The target is a Pseudomonas peptidoglycan DD-metalloendopeptidase family protein, possibly a single domain of it: IVQVNDSFSRLTGYSPADVLDQPPREPAPGPLVSSTGAVYGGAFGSARGKLPWPVNGRVVARFGSQRGDDPRAKWDGVLISASAGSTVRAVHGGRVVFADWLRGAGLLVILDHGGGYLSLYGHNQSLLKDAGDTVKAGDPIATVGTSGGQSSPAVYFAIRHQGRPADPTTWCRAQG

The starting design is a 66-residue minibinder: QSLRKYLLGRKMFEFFKKNYGVKNYREFRRRFSPLLKSFDDDDDDQKVITGFIELFLAFREERRRR

Predicted starting complex, target first:
């Protein structure tokens, strides 16, 4: 059954058009896409790999890569380059537990999603929510800026589980 | 600067009081003050953020024990 297509699947099962002319349905490389229509009604933990990105942009600092000159200092989130003033959106429903200035992060929003999960959105130009507010996935929460010492417009985006940093690229959709 | 830190501390206390049942402002302020001092220190920025998250989780855990 499956073995019958072993040599068959090699090249005989595919037309040249299927293989040669078929790019991914959406480009794998390139800018990240935020979604206003994606609503996850379940627990944050069940959305692994399915979250939207918080902003349309490009990752310019990856989770776990070296941060600065100290080889032991690693990024505990990602930095996403995007146009100043662009809308930053909640990646999942939750409650705003912090919406204010914090050294290093600039204007920062922290969302509590339950289950020990938090998401952080830093370097914003303005904040559109206050602590205590409830949000749904896709809700505007801030606008992209340079606050807290950024040289170019970007969003610091991080996910924490039980206080421990998690790689946003394993949580968010694999969109370029 | 001191006023800004004070107002932030007050805002956070009211949030924790309202949403997590924290009742003692002096105890909250005592635990929140080290975070505010790290603003003046040469601590790494990610360390400041982690410190804040640990404080938040500690207060949330204390609420659950009630």
């Amino acid at each position: 059954i499956v073995q019958v297509n072993d040599s068959f699947s090699r090249l005989t099962g595919y037309s040249p058009a299927d293989v040669l002319d078929q790019p991914p349905r959406e480009p794998a490389p390139g800018p990240l896409v935020s979604s206003t229509g994606a609503v996850y009604g379940g627990a944050f933990g069940s959305a692994r790999g399915k979250l939207p990105w918080p902003v349309n942009g490009r990752v310019v600092a990856r989770f776990g890569s070296q941060r600065g000159d100290d080889p032991r200092a690693k990024w505990d989130g990602v930095l996403i380059s995007a146009s100043a003033g662009s809308t930053v959106r909640a990646v999942h429903g939750g409650r705003v537990v912090f919406a204010d200035w914090l050294r290093g992060a600039g204007l920062l929003v922290i969302l509590d999603h339950g289950g020990g999960y938090l998401s952080l959105y830093g370097h914003n130009q303005s904040l559109l929510k206050d602590a205590g507010d409830t949000v749904k996935a896709g809700d505007p929460i801030a606008t992209v800026g340079t606050s807290g010492g950024q040289s170019s417009p970007a969003v610091y985006f991080a996910i924490r589980h039980q206080g421990r940093p998690a790689d946003p690229t394993t949580w968010c959709r694999a969109q370029g | 600067q001191s006023l800004r830190k004070y107002l932030l501390g007050r805002k956070m206390f009211e949030f924790f009081k309202k949403n997590y049942g924290v009742k003692n402002y002096r105890e909250f302020r005592r635990r929140f003050s080290p975070l505010l001092k790290s603003f003046d220190d040469d601590d790494d920025d990610q360390k400041v953020i982690t410190g804040f998250i640990e404080l938040f989780l500690a207060f949330r855990e204390e609420r659950r024990r009630r």

The site consists of target strands and adjoining loops. Val97, Phe98, Leu102, Leu108, Ile110, Leu118 and Leu120 provide a hydrophobic surface, accompanied by charged residues including Arg67, Asp100, Arg103, Asp112 and Arg160. All structures and binding outcomes here come from computation, not experiment.

## Design 1: R4W

Arg4, in binder helix 1, rests against target Trp101. Replacing it with tryptophan is predicted to be tolerated, and the starting design remains the current lead. The new ring lies against target Arg103 instead, perhaps trading one modest contact for another.

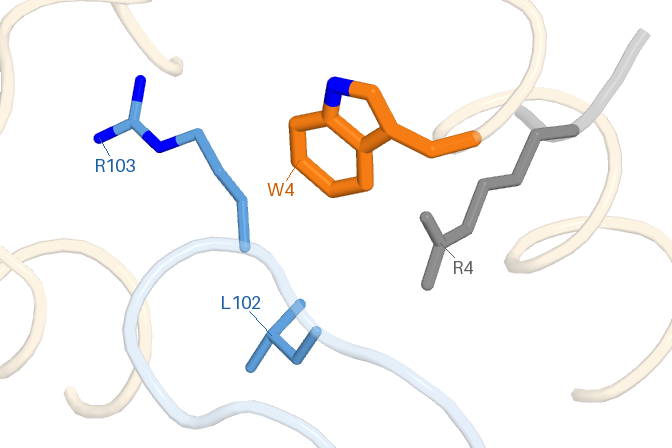
R4W near target Leu102 and Arg103, with the old binder overlaid on the new pose, the old side chain gray, the new one orange and target residues blue. Throughout, dashed lines are the polar contacts of just the one model drawn; a bond that most other predictions lack is treated as absent in the text.

## Design 2: R4V

Valine replaces the same arginine beside target Trp101. This design comes out about level in the prediction and is not kept. Valine makes no consistent target contact, which suggests that position 4 contributes little in the starting design.

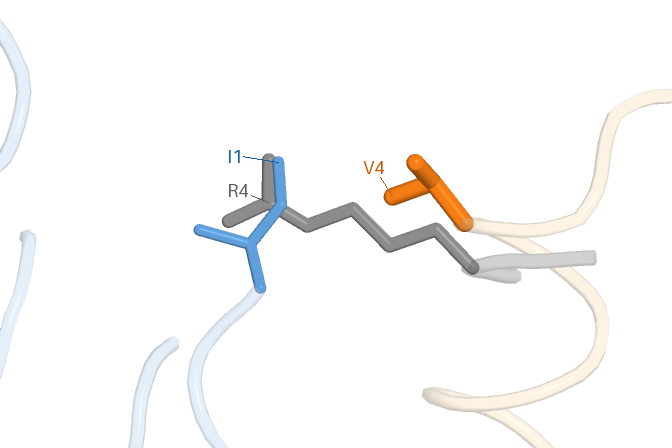
R4V with target Ile1, the old binder overlaid on the new pose.

## Design 3: V48G

Val48, in binder helix 3, only grazes target Arg103, and glycine removes its side chain. The mutation is predicted to strengthen binding greatly, making this design the current lead.

Gly48 itself just brushes target Leu102, but the salt bridges rearrange. Binder Arg4 gains one with target Asp100, binder Asp43 trades a backbone hydrogen bond for one with target Arg103, and binder Asp45 switches from target Arg103 to Arg67. Removing bulk may let the binder settle where its charges pair better.

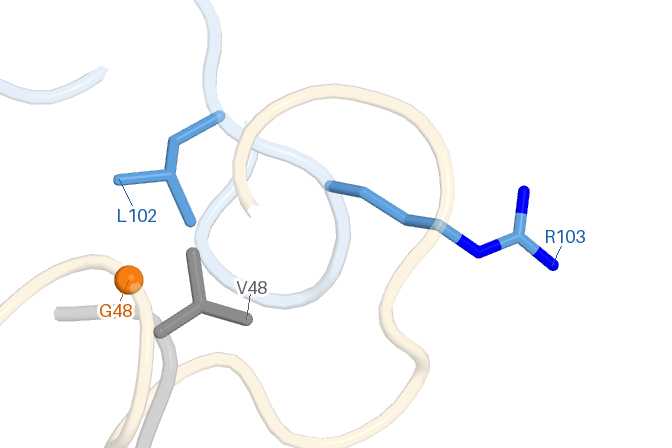
V48G with target Leu102 and Arg103.

## Design 4: F56Y

Phe56, in binder helix 3, lies against target Val97, Asp112 and Leu118. Adding a hydroxyl to make tyrosine is predicted to be very damaging, so phenylalanine stays. Tyr56 hydrogen bonds to target Asp112 but leaves Leu118, and the salt bridges to target Asp100 and Arg103 disappear. Accommodating the hydroxyl probably costs more in packing than its bond returns.

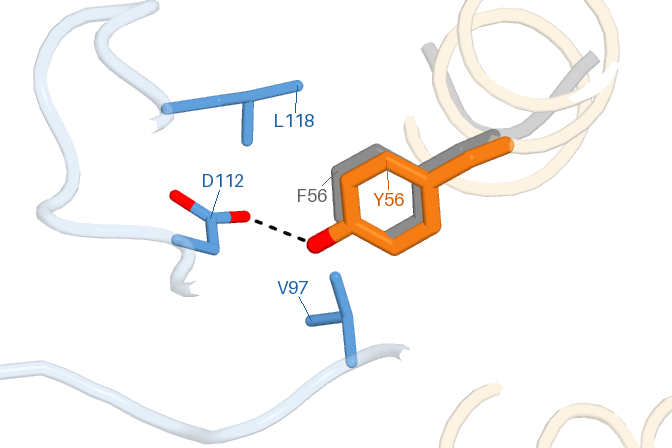
F56Y with target Val97, Asp112 and Leu118.

## Design 5: I49N

Ile49, in binder helix 3, contacts target Leu108 and Leu120. With asparagine there, the design comes out far behind the current lead in the prediction. No reliable pose emerges, so the new contacts are unknown. A polar amide is likely a poor partner for leucines, whose side chains offer no hydrogen bonds.

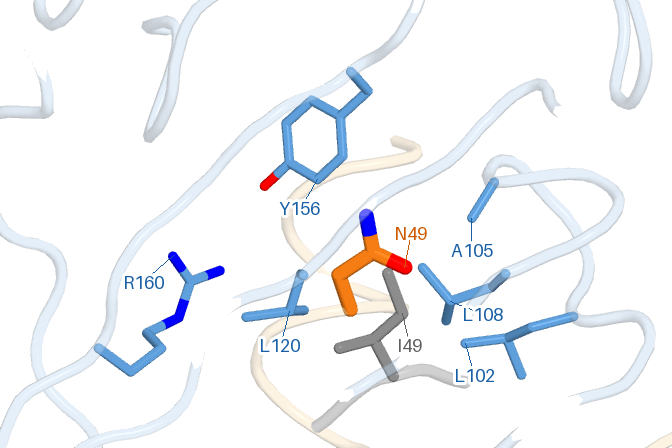
I49N with target Leu102, Ala105, Leu108, Leu120, Tyr156 and Arg160.

## Design 6: R4I

In the current lead, binder Arg4 pairs with target Asp100 and touches Trp101. Isoleucine here is expected to reduce affinity sharply and is not kept. It retains the Trp101 contact but cannot form the salt bridge. The tolerated tryptophan and valine were tried before that bridge appeared, so V48G may have made the arginine valuable.

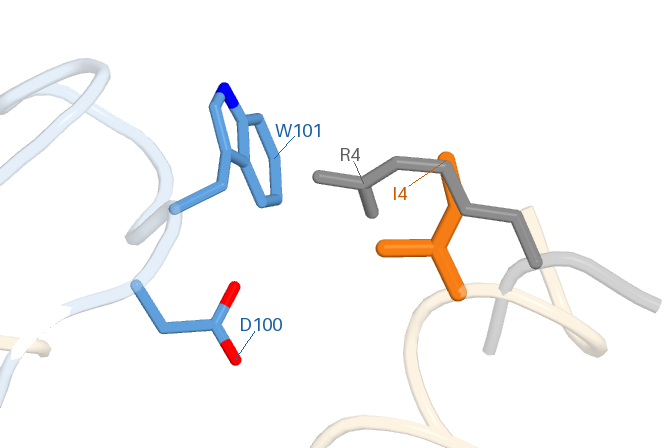
R4I with target Asp100 and Trp101.

## Design 7: I53F

Phenylalanine replaces Ile53 of binder helix 3, which sits against target Leu118, Leu120 and Arg160. The mutation is predicted to be very harmful, and the current lead stands. The binder cannot be placed with confidence. Since both residues are hydrophobic, the likely problem is a ring too large or rigid for the space.

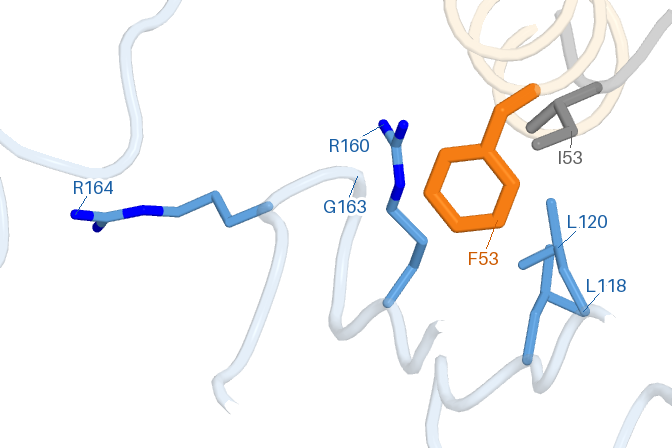
I53F with target Leu118, Leu120, Arg160, Gly163 and Arg164.

## Design 8: F39I

Phe39, in binder helix 2, covers target Phe98 and Leu102 and shares a backbone hydrogen bond with target Arg103. Isoleucine is predicted to weaken binding and is not carried forward. Ile39 retains only the Leu102 contact, and binder Ile49 loses target Leu108. The shorter, branched side chain probably cannot span the surface that the ring does.

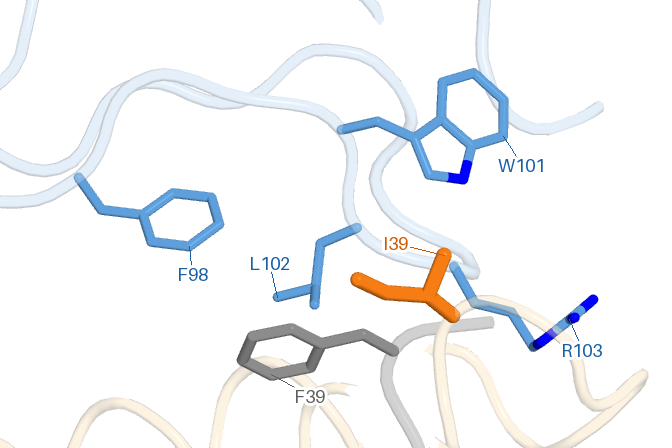
F39I with target Phe98, Trp101, Leu102 and Arg103.

## Design 9: Y20I

Tyr20, in binder helix 1, makes only glancing contact with target Val97 and Asp112. The isoleucine design comes out far behind in the prediction, so tyrosine stays. Ile20 has no stable target contact, while binder Phe52 loses target Val97 and binder Phe56 loses target Asp112. Tyrosine may help position those rings.

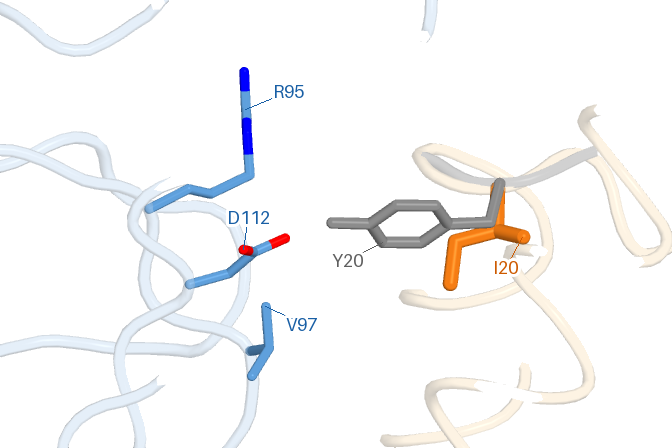
Y20I with target Arg95, Val97 and Asp112.

## Design 10: Y20F

This mutation removes just the hydroxyl from binder Tyr20, near target Val97 and Asp112. It is predicted to be highly damaging and is dropped. Phe20 has no lasting target contact, and binder Phe52 again loses target Val97. A ring alone appears insufficient, pointing to a role for the hydroxyl, plausibly with target Asp112.

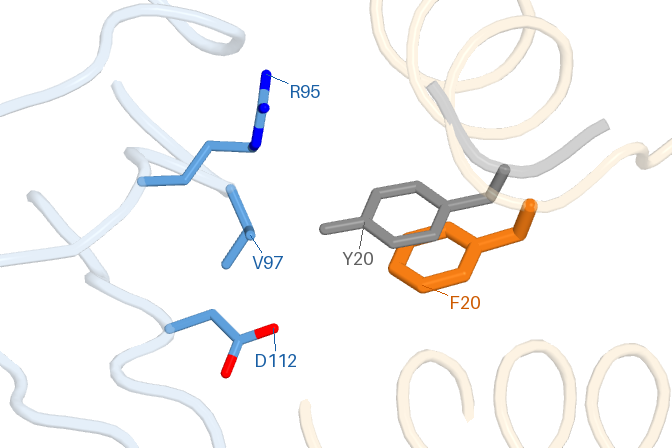
Y20F with target Arg95, Val97 and Asp112.

## Design 11: T50N

Thr50, in binder helix 3, scarcely reaches target Arg160. Asparagine is predicted to be advantageous, and T50N joins V48G in the current lead. Asn50 hydrogen bonds to Arg160, and binder Ile49 gains contact with target Leu102. The amide oxygen extends farther than threonine's hydroxyl, probably making it a better-placed acceptor.

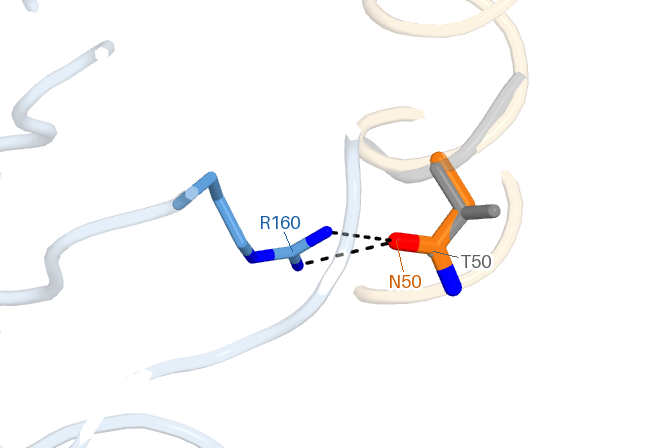
T50N with target Arg160.

## Design 12: R60K

Arg60, in binder helix 3, forms a salt bridge with target Asp112. Lysine is predicted to be harmless but brings no gain, leaving the current lead unchanged. Lys60 preserves the bridge, suggesting that either positive side chain will serve.

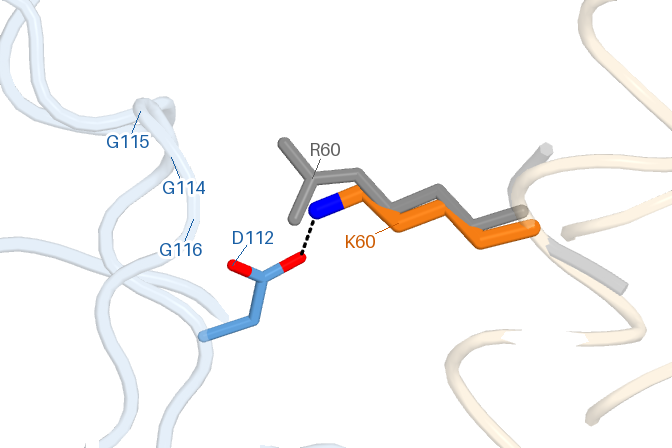
R60K with target Asp112, Gly114, Gly115 and Gly116.

## Design 13: F15I

Phe15, in binder helix 1, spreads across target Arg95, Val97, Ala131 and Gly132. Changing it to isoleucine is expected to reduce affinity greatly, so the ring stays. Of those partners, Ile15 touches only Ala131. This patch seems to need a broad, flat side chain as well as a hydrophobic one.

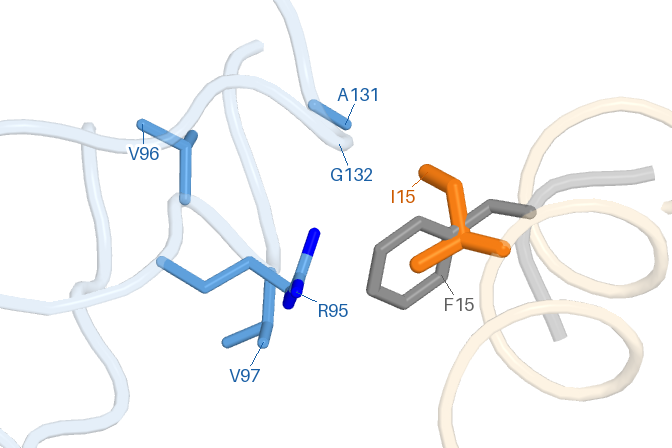
F15I with target Arg95, Val96, Val97, Ala131 and Gly132.

## Design 14: F56Y

Tyrosine again replaces binder Phe56 against target Val97, Asp112 and Leu118, now with T50N present. The design comes out far behind the current lead in the prediction. Tyr56 once more gains a hydrogen bond to Asp112 and loses Leu118. The pose also shifts, separating binder Arg4 from target Asp100 and binder Phe39 from target Phe98. The hydroxyl appears to disturb the fit in both backgrounds.

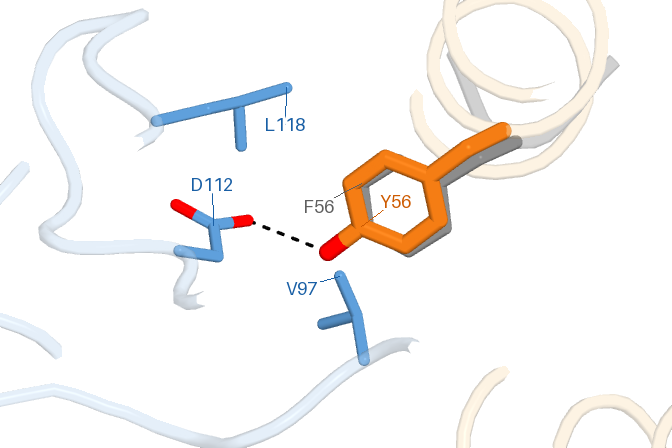
F56Y with target Val97, Asp112 and Leu118.

## Design 15: D45A

Asp45, in binder helix 3, pairs with target Arg67 and rests on Gly104 and Ala105. Alanine is predicted to be tolerated, without displacing the current lead. Ala45 keeps the packing, and binder Asp44 takes over the salt bridge, which likely offsets the missing charge.

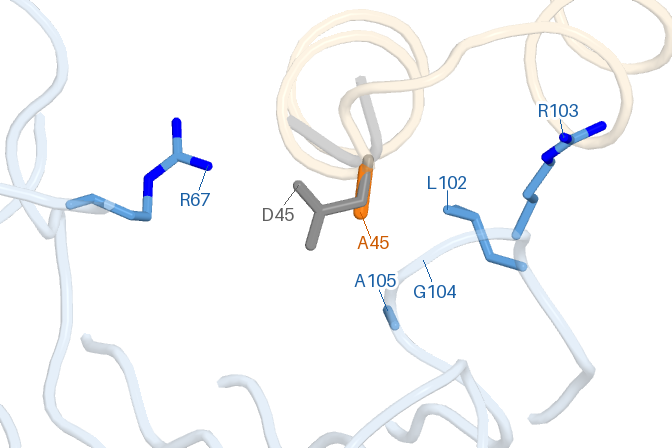
D45A with target Arg67, Leu102, Arg103, Gly104 and Ala105.

## Design 16: M12R

Met12, in binder helix 1, lightly touches target Val97 and Ala131. Arginine here is predicted to weaken binding severely and is not kept. In a shifted pose, Arg12 contacts target Phe98, pairs with Asp100 and hydrogen bonds to the Trp101 backbone. Binder Arg4 loses those same two polar interactions, so the new arginine seems to take over existing partners at the expense of the overall fit.

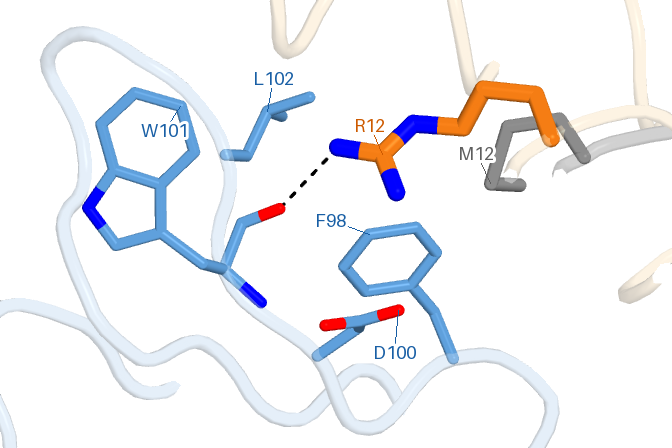
M12R with target Phe98, Asp100, Trp101 and Leu102, the old binder overlaid on the new pose.

## The final design

The best design is design 11, carrying V48G and T50N: QSLRKYLLGRKMFEFFKKNYGVKNYREFRRRFSPLLKSFDDDDDDQKGINGFIELFLAFREERRRR

It comes out far ahead of the starting design in the prediction, with a confidently modelled interface.

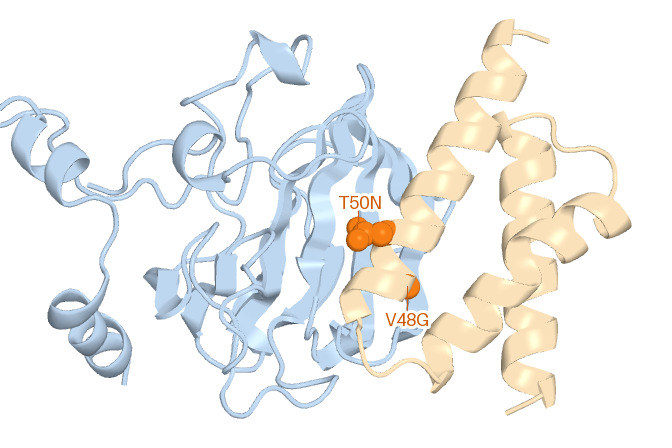
The final complex, with the target pale blue, the binder pale orange and side chains that differ from the start as orange spheres.

## What the target wants

The predictions favor closely fitted hydrophobic side chains on the target's strands: phenylalanine at binder positions 15, 39 and 56, and isoleucine at 49 and 53. Binder Phe52 also lies on target Val97, Phe98 and Ile110, though it is never varied. Glycine is preferred to valine at binder position 48.

Among polar contacts, they favor binder Arg4 with target Asp100 once Gly48 is present, binder Asn50 with target Arg160, and binder Tyr20, which hydrogen bonds to target Asp112 in the final model. Binder position 60 accepts arginine or lysine, and 45 accepts alanine with Asp44 beside it.

The binder changes they disfavor are isoleucine in place of the rings at 15 and 39, a polar amide at 49, a bulky ring at 53, an added hydroxyl at 56, loss of the hydroxyl at 20, and an arginine at 12 that competes with Arg4.